# Side-chain changes in a minibinder against a DUF4261 protein

An asparagine sits in a target loop just ahead of a short helix, offering a polar side chain at one end of the binding site. Beyond it lie a leucine, two isoleucines and several alanines and glycines, bordered by charged residues. The target was a DUF4261 domain-containing protein from Alphaproteobacteria, possibly a single domain of it, and the 90-residue minibinder faced it with two helices.

Target sequence: MSAHSDDPARPEPADDLLILVPRGSRPTAAAITQVARNAPWLDHAGPELGGTAGGTIALQRAGLGFDLAGLAPGVPLPVPHPLCACELPDDFAPASIAAVSLRLGPHIEAGRGNLAILREWFALAAALADSLGASGIVWTPAGLALGPALLARNLQAWAARGELPVTLLASFNPTLDGAVQSSGLAFFTGQEFRIEPQLVGGTQQVDTLARLLFRHLVYAGPQSETGHLSTPDGHPLRIEPAAEGRTIRVWPG

Starting binder: MTKKEKRKIVDLIIEELIEIAKKGNKEQRKFIRVLFKFVIGEYKGEEIPEKKKFILSKDEVKIGGKTLKFGSKGKKLIKLLKEFQKIFDQ

Here is the predicted structure of the unmutated complex.
Amino acid sequence: MSAHSDDPARPEPADDLLILVPRGSRPTAAAITQVARNAPWLDHAGPELGGTAGGTIALQRAGLGFDLAGLAPGVPLPVPHPLCACELPDDFAPASIAAVSLRLGPHIEAGRGNLAILREWFALAAALADSLGASGIVWTPAGLALGPALLARNLQAWAARGELPVTLLASFNPTLDGAVQSSGLAFFTGQEFRIEPQLVGGTQQVDTLARLLFRHLVYAGPQSETGHLSTPDGHPLRIEPAAEGRTIRVWPG
Amino acid sequence: MTKKEKRKIVDLIIEELIEIAKKGNKEQRKFIRVLFKFVIGEYKGEEIPEKKKFILSKDEVKIGGKTLKFGSKGKKLIKLLKEFQKIFDQ
Repeated sequence: MSAHSDDPARPEPADDLLILVPRGSRPTAAAITQVARNAPWLDHAGPELGGTAGGTIALQRAGLGFDLAGLAPGVPLPVPHPLCACELPDDFAPASIAAVSLRLGPHIEAGRGNLAILREWFALAAALADSLGASGIVWTPAGLALGPALLARNLQAWAARGELPVTLLASFNPTLDGAVQSSGLAFFTGQEFRIEPQLVGGTQQVDTLARLLFRHLVYAGPQSETGHLSTPDGHPLRIEPAAEGRTIRVWPG
Repeated sequence: MTKKEKRKIVDLIIEELIEIAKKGNKEQRKFIRVLFKFVIGEYKGEEIPEKKKFILSKDEVKIGGKTLKFGSKGKKLIKLLKEFQKIFDQ
């Protein structure tokens, strides 16, 4: 059986950080090289990868390799939609932005779930966004558009306390049938959770519950059997993986 | 040793490599990139061509004929790499 994802001519969606620059200000590889000469947060820029149509340059930070793609004069990268926007600038205009993509380089891609690598990845994206006058960044695994102030605040907290920054990594979306659906957990575990309507209706602070579940599941890993969790308040929860293995249903006790 | 305990050692090594690279010179960063490849690859069970040349001593690491000496600021990394070696490749 063939599906669209098996078509070698069709690019697959990437897990990356998109940097949202003004449309007329998409950087060239030369511009990135120039930024790197005066940037203490960047060890090295280059080599340029691919031809004009490719628009990619390798970057190194803290010994970690990254690829920055979507550079001018090549074709702009698509921005996924819909996006959950968090503290984007008041003058943000989707029609006036373009994206460049920051991905983990091939030597460290297998380490993508490591929190220290993830922290450096976000930190590099934030520094690039600031240097390029970007409106914000997008964490594509969660469809989450993050404004500069939010990003700076949460990165500082991450560096200071080492706590998983749920605000940067996940979105929690109400469904038409009254559930709350996570987005972004699959980057870590291959699964997303769904807080069932029975639990949503019985919980005053659903966002707090969702954040607790996200943090727990990132550290616990993929769930293959029904399990139980107690909130700090002592309220029992039942964590029930669906038969297809990609959804975790969360119920009262 | 459990998978969780093995992951903890790898996480500590990666954190230490990042810290050394941030404070290190260009040569140290080049060598640390090689260490990232070995540590991540071995944890994921990948075939790593140079793994039999991964030699640790009191204050240095040797990989594929290249040597980096860490001195006192590298003591924690060397200790973690020794534990990693015992767990993953004996």

All structures and binding effects described here were computed predictions, not measurements. Each variant was compared with the parent sequence, meaning the best design up to that point. Changes always refer to the binder.

## The hydrophobic face

Computationally, the binder carrying I40L bound more favorably than the parent sequence, and the change was kept. On helix 2, leucine lay against target I108 and A110, as isoleucine had, while the backbone of binder D11 gained a hydrogen bond to target N114. Leucine branches farther from the backbone and may have fitted this loop better, although its unchanged partners did not explain the gain.

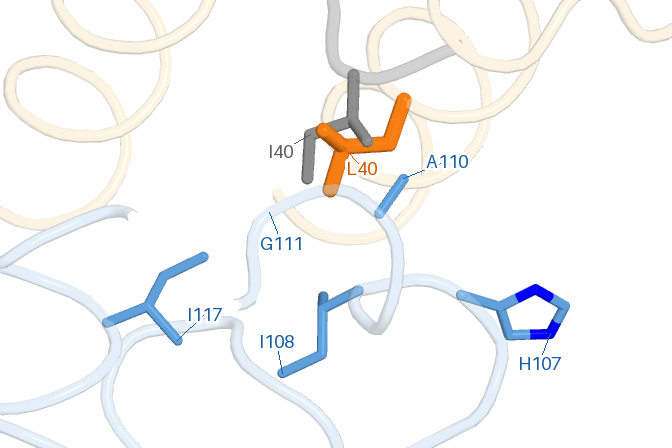
I40L beside target I108 and A110, with the old side chain gray, the new one orange and target residues blue. Dashes in these pictures mark polar contacts in a single prediction; the text counts only contacts that most of the models share.

For I14M/F36G, predicted affinity was down, and the pair was dropped. On helix 1, methionine kept the contact of I14 with target I117 but lost N114. On helix 2, glycine gave up the contacts F36 had made with target G63, L64 and I108. Binder E15 settled against target A116, and binder E19 approached the like-charged target E120. Removing the ring was a plausible cause, but neither change was isolated.

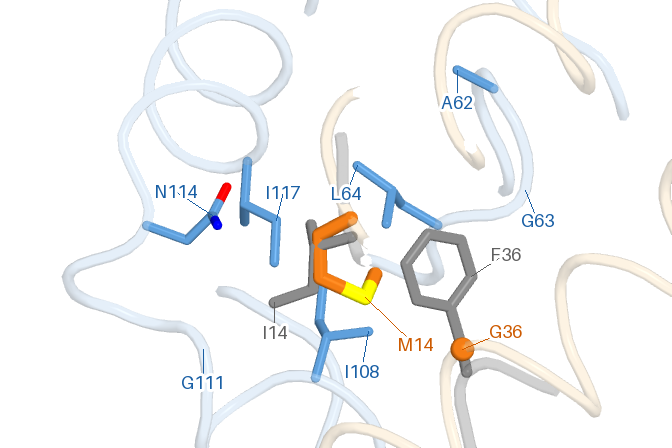
I14M/F36G with target G63, L64, I108, N114 and I117.

## The loop from P106 to N114

The E15D/K37I changes boosted predicted affinity, and both entered the parent sequence. On helix 1, E15 had only grazed target N114 and A116, whereas the shorter aspartate hydrogen-bonded to N114. On helix 2, isoleucine replaced lysine against target H107. Binder R7 also gained hydrogen bonds to the backbone of target A110, G111 and R112. This added polar anchoring may have mattered, but the credit could not be divided between the changes.

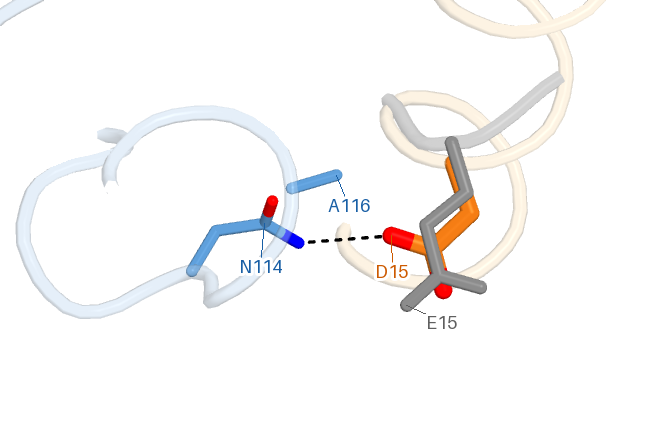
E15D with target N114 and A116.

K44R seemed not to matter for predicted binding and was not retained. Arginine preserved the contact this helix 2 position made with target A110 and added a hydrogen bond to the backbone of P106. Such a bond may do little more than replace one with water.

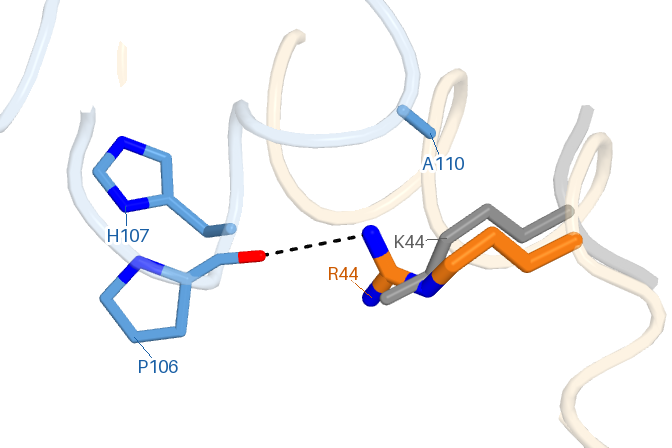
K44R with target P106, H107 and A110.

## The surface around L64 and I117

Under I18F, predicted affinity fell steeply, and the parent sequence stood. I18, on helix 1, had rested against target L64, A116, I117 and E120. Phenylalanine touched all four and also A62, but binder R7 lost its three backbone partners in the target loop. The larger ring probably shifted the helix enough to disturb those distant bonds.

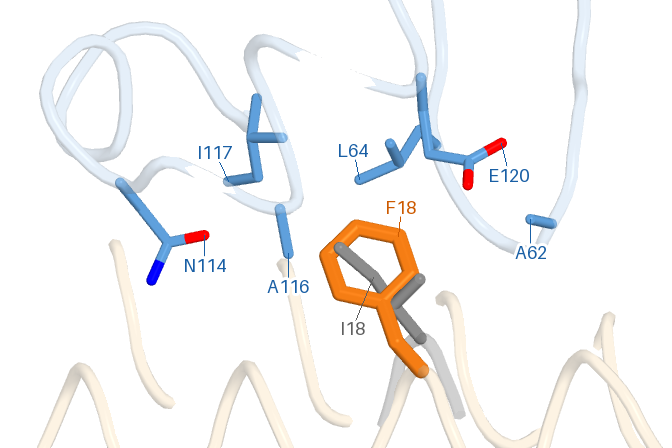
I18F among target A62, L64, A116, I117 and E120.

The I14H/A21R variant was predicted to be far less able to bind and was discarded. In the parent sequence, these helix 1 residues met target N114 and I117 (I14) and A62 (A21). The variant could not be placed reliably on the target, so its contacts were unknown. Both changes put larger, polar groups at nonpolar positions, and either could have been responsible.

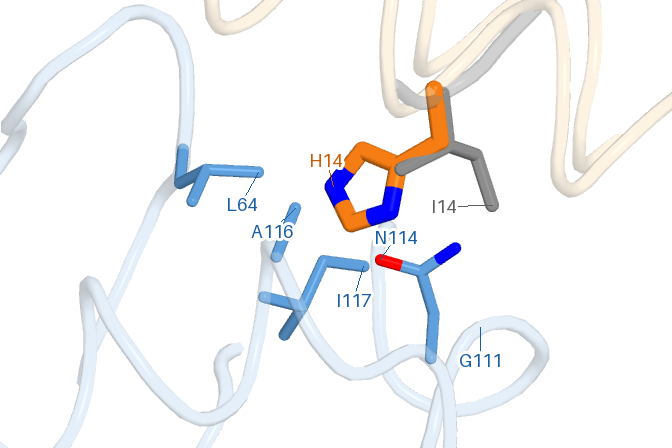
I14H, superimposed on the parent structure, near target L64, N114 and I117.

## The charged edge and helix 2

In the model, the binder carrying K22R/I37V bound much less favorably, and the pair was dropped. On helix 1, arginine kept the salt bridge of K22 to target E120 and stayed near the like-charged R61, but no longer packed against E120 or lay close to R119. Valine still touched target H107. Binder R7 again lost its bonds to the loop. The modest local differences did not account for so large a decline.

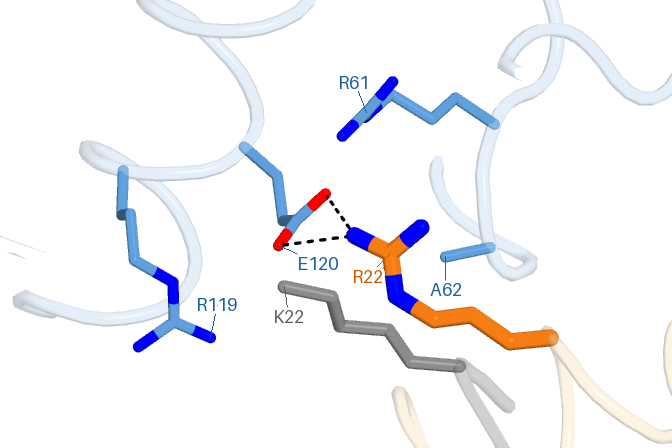
K22R with target R61, R119 and E120.

For L40F, predicted affinity was sharply down, and leucine was retained. L40 had fitted against target I108, A110 and G111, whereas the variant yielded no dependable binding arrangement. An aromatic ring was probably too bulky for a position so close to the loop backbone.

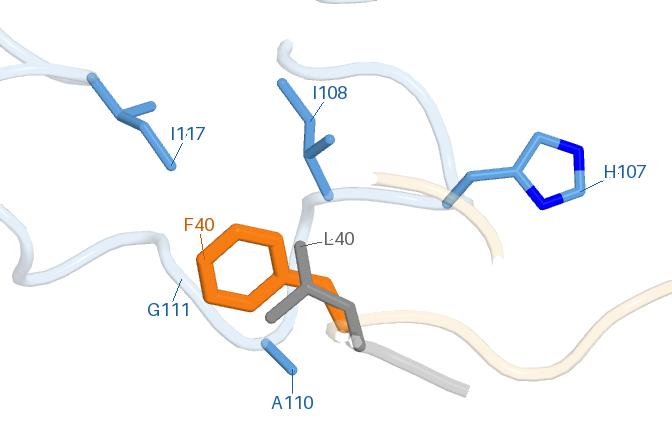
L40F with target I108, A110 and G111.

The K22E change spared predicted affinity and was not carried forward. Lysine had formed a salt bridge with target E120 while lying near R61 and R119. Glutamate paired with R119 and lay near E120 instead. On this edge of mixed charge, either sign apparently met both attraction and repulsion.

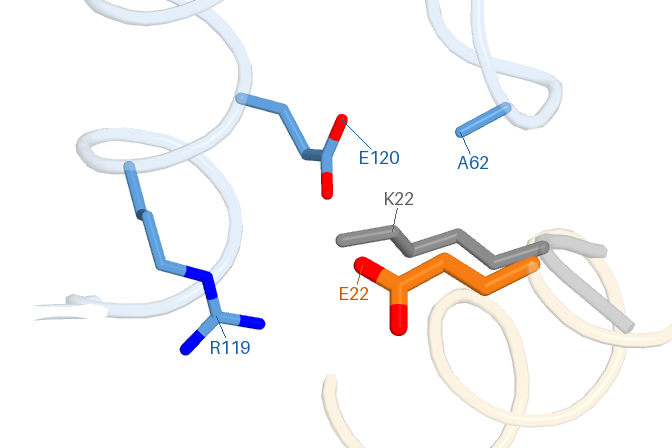
K22E with target R119 and E120.

F36S seemed to hurt predicted binding severely and was rejected. Phenylalanine had covered target G63 and L64, but serine only brushed G63, and binder R7 lost its hydrogen bonds to the loop. This single change suggested that position 36 needed a large side chain to span the gap, consistent with the earlier variant containing glycine there.

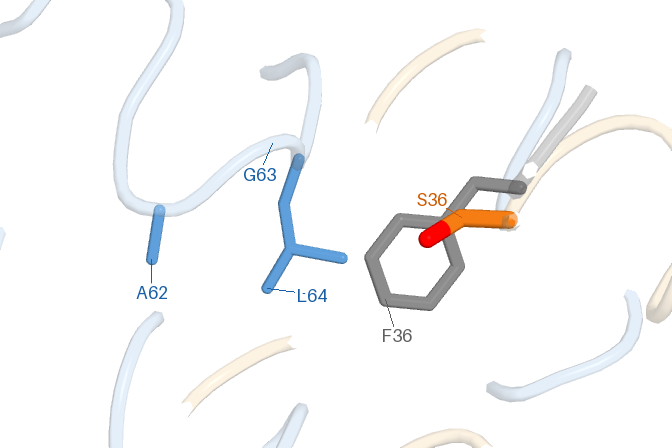
F36S with target A62, G63 and L64.

Under K44A, predicted affinity held steady, and the parent sequence was unchanged. Alanine kept only a trace of the lysine's contact with target A110. Since neither arginine nor alanine made a difference, position 44 appeared to contribute little.

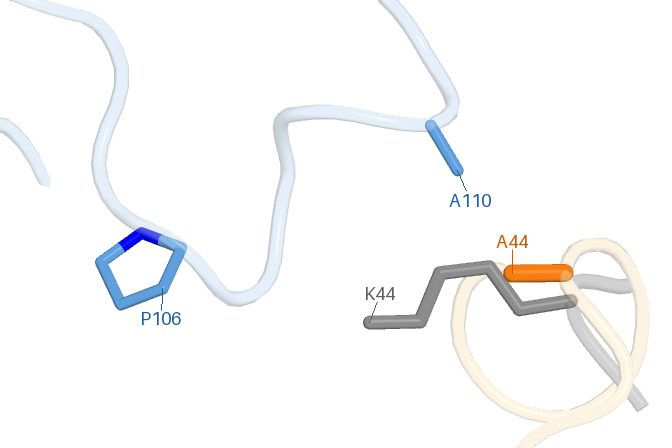
K44A with target P106 and A110.

## Nonpolar contacts on both helices

The I14Y variant was expected to be much less able to bind and was set aside. Isoleucine had nestled against target N114 and I117, while tyrosine left the model without a trustworthy complex. The space there probably suited a compact aliphatic group better than a ring, which would also fit the result for the pair containing I14H.

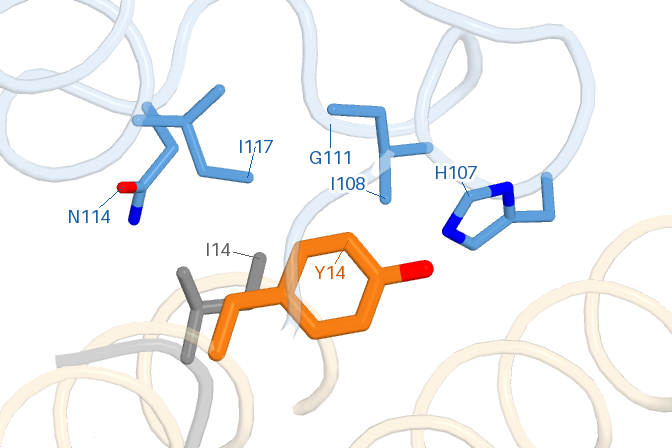
I14Y with target I108, G111, N114 and I117.

Computationally, the binder carrying A21L/L40E bound far less favorably, and neither change was kept. A21 had touched target A62, and L40 had touched I108, A110 and G111. No convincing placement emerged for the variant. Leucine may have crowded A62, or glutamate may have brought an unpaired charge onto a nonpolar surface; the two could not be distinguished.

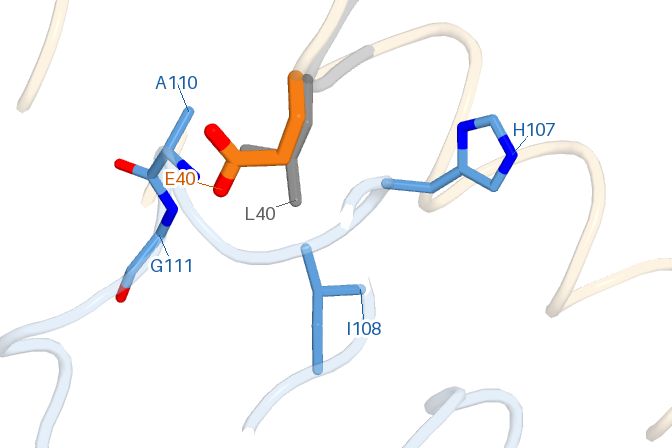
L40E, superimposed on the parent structure, with target I108, A110 and G111.

## The region around Q60 and D43

For I18V/R33H, predicted affinity was up, and both changes joined the parent sequence. Valine kept the contacts of I18 with target L64, A116 and E120, losing only I117. On helix 2, R33 had by then only packed against target Q60 and G63. Histidine preserved those contacts and hydrogen-bonded to both Q60 and the G63 backbone. A compact polar ring may have suited this nearly flat surface, and valine may have eased crowding, but neither was tested alone.

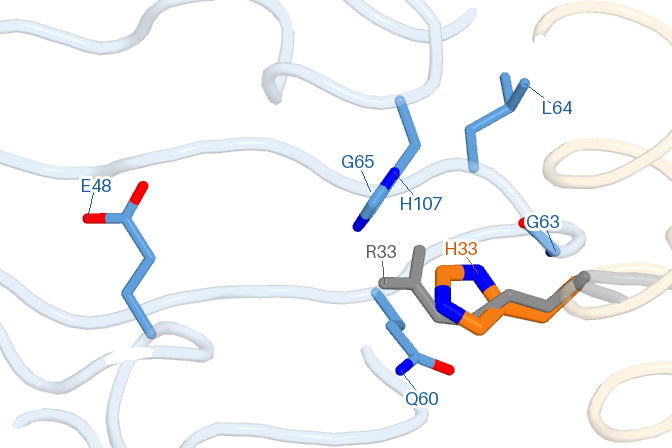
R33H with target Q60, G63, L64 and G65.

The I13V/K26R changes left predicted affinity about the same and were not adopted. Position 13, on helix 1, had no stable target contact with either residue. On helix 2, K26 had scarcely reached target D43, while arginine lay against it and hydrogen-bonded to its backbone. As at position 44, an added peripheral bond came with no evident gain.

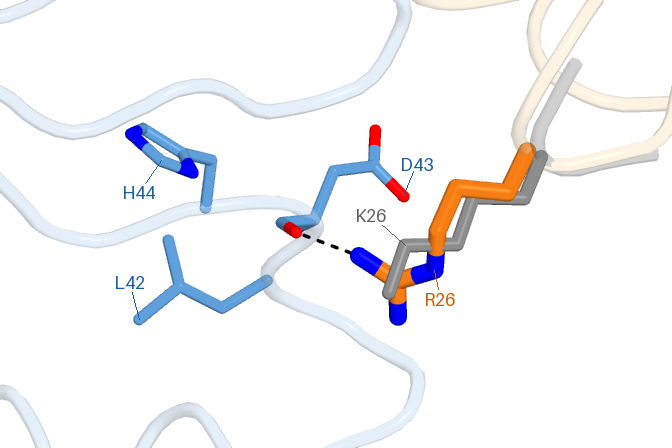
K26R with target L42, D43 and H44.

F36Y seemed to make no difference to predicted binding, so phenylalanine stayed. Tyrosine covered target G63 and L64 in the same way and added a hydrogen bond to the A62 backbone. Set beside the serine result, this suggested that the ring's coverage mattered more than a hydroxyl.

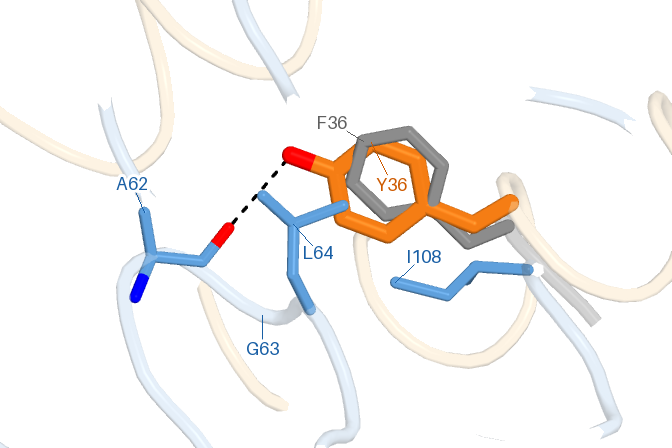
F36Y with target A62, G63 and L64.

## The resulting interface

The best design carried E15D/I18V/R33H/K37I/I40L. It was predicted to bind far better than the starting binder, with a confidently modelled interface.

Final binder: MTKKEKRKIVDLIIDELVEIAKKGNKEQRKFIHVLFIFVLGEYKGEEIPEKKKFILSKDEVKIGGKTLKFGSKGKKLIKLLKEFQKIFDQ

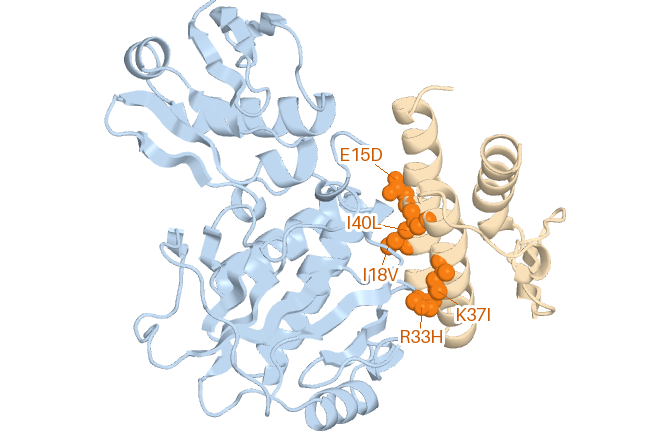
The final complex, with the target pale blue, the binder pale orange and side chains that differ from the start shown as orange spheres.

The predictions favored a closely fitted nonpolar center. This meant compact aliphatic residues at binder positions 14, 18 and 40, facing target L64, I108, A116 and I117, and an aromatic ring at 36 over target G63 and L64. Alanine at 21 probably suited target A62, although it was only ever replaced alongside another change.

Around that center, the favored design placed binder D11 and D15 on target N114, H33 on Q60 and G63, I37 on H107, and R29 in a salt bridge with D43. Binder R7 bonded to the target backbone from A110 to R112, and every variant seen to lose those bonds fared much worse. Position 44 tolerated both longer and shorter residues, and position 22 tolerated charge reversal, although the pair containing K22R did poorly.

The predictions argued against aromatic rings at 14, 18 or 40 and against a small residue at 36. Larger residues at 21 and a charge at 40 remained suspect, and extra hydrogen bonds at the margins offered no clear benefit.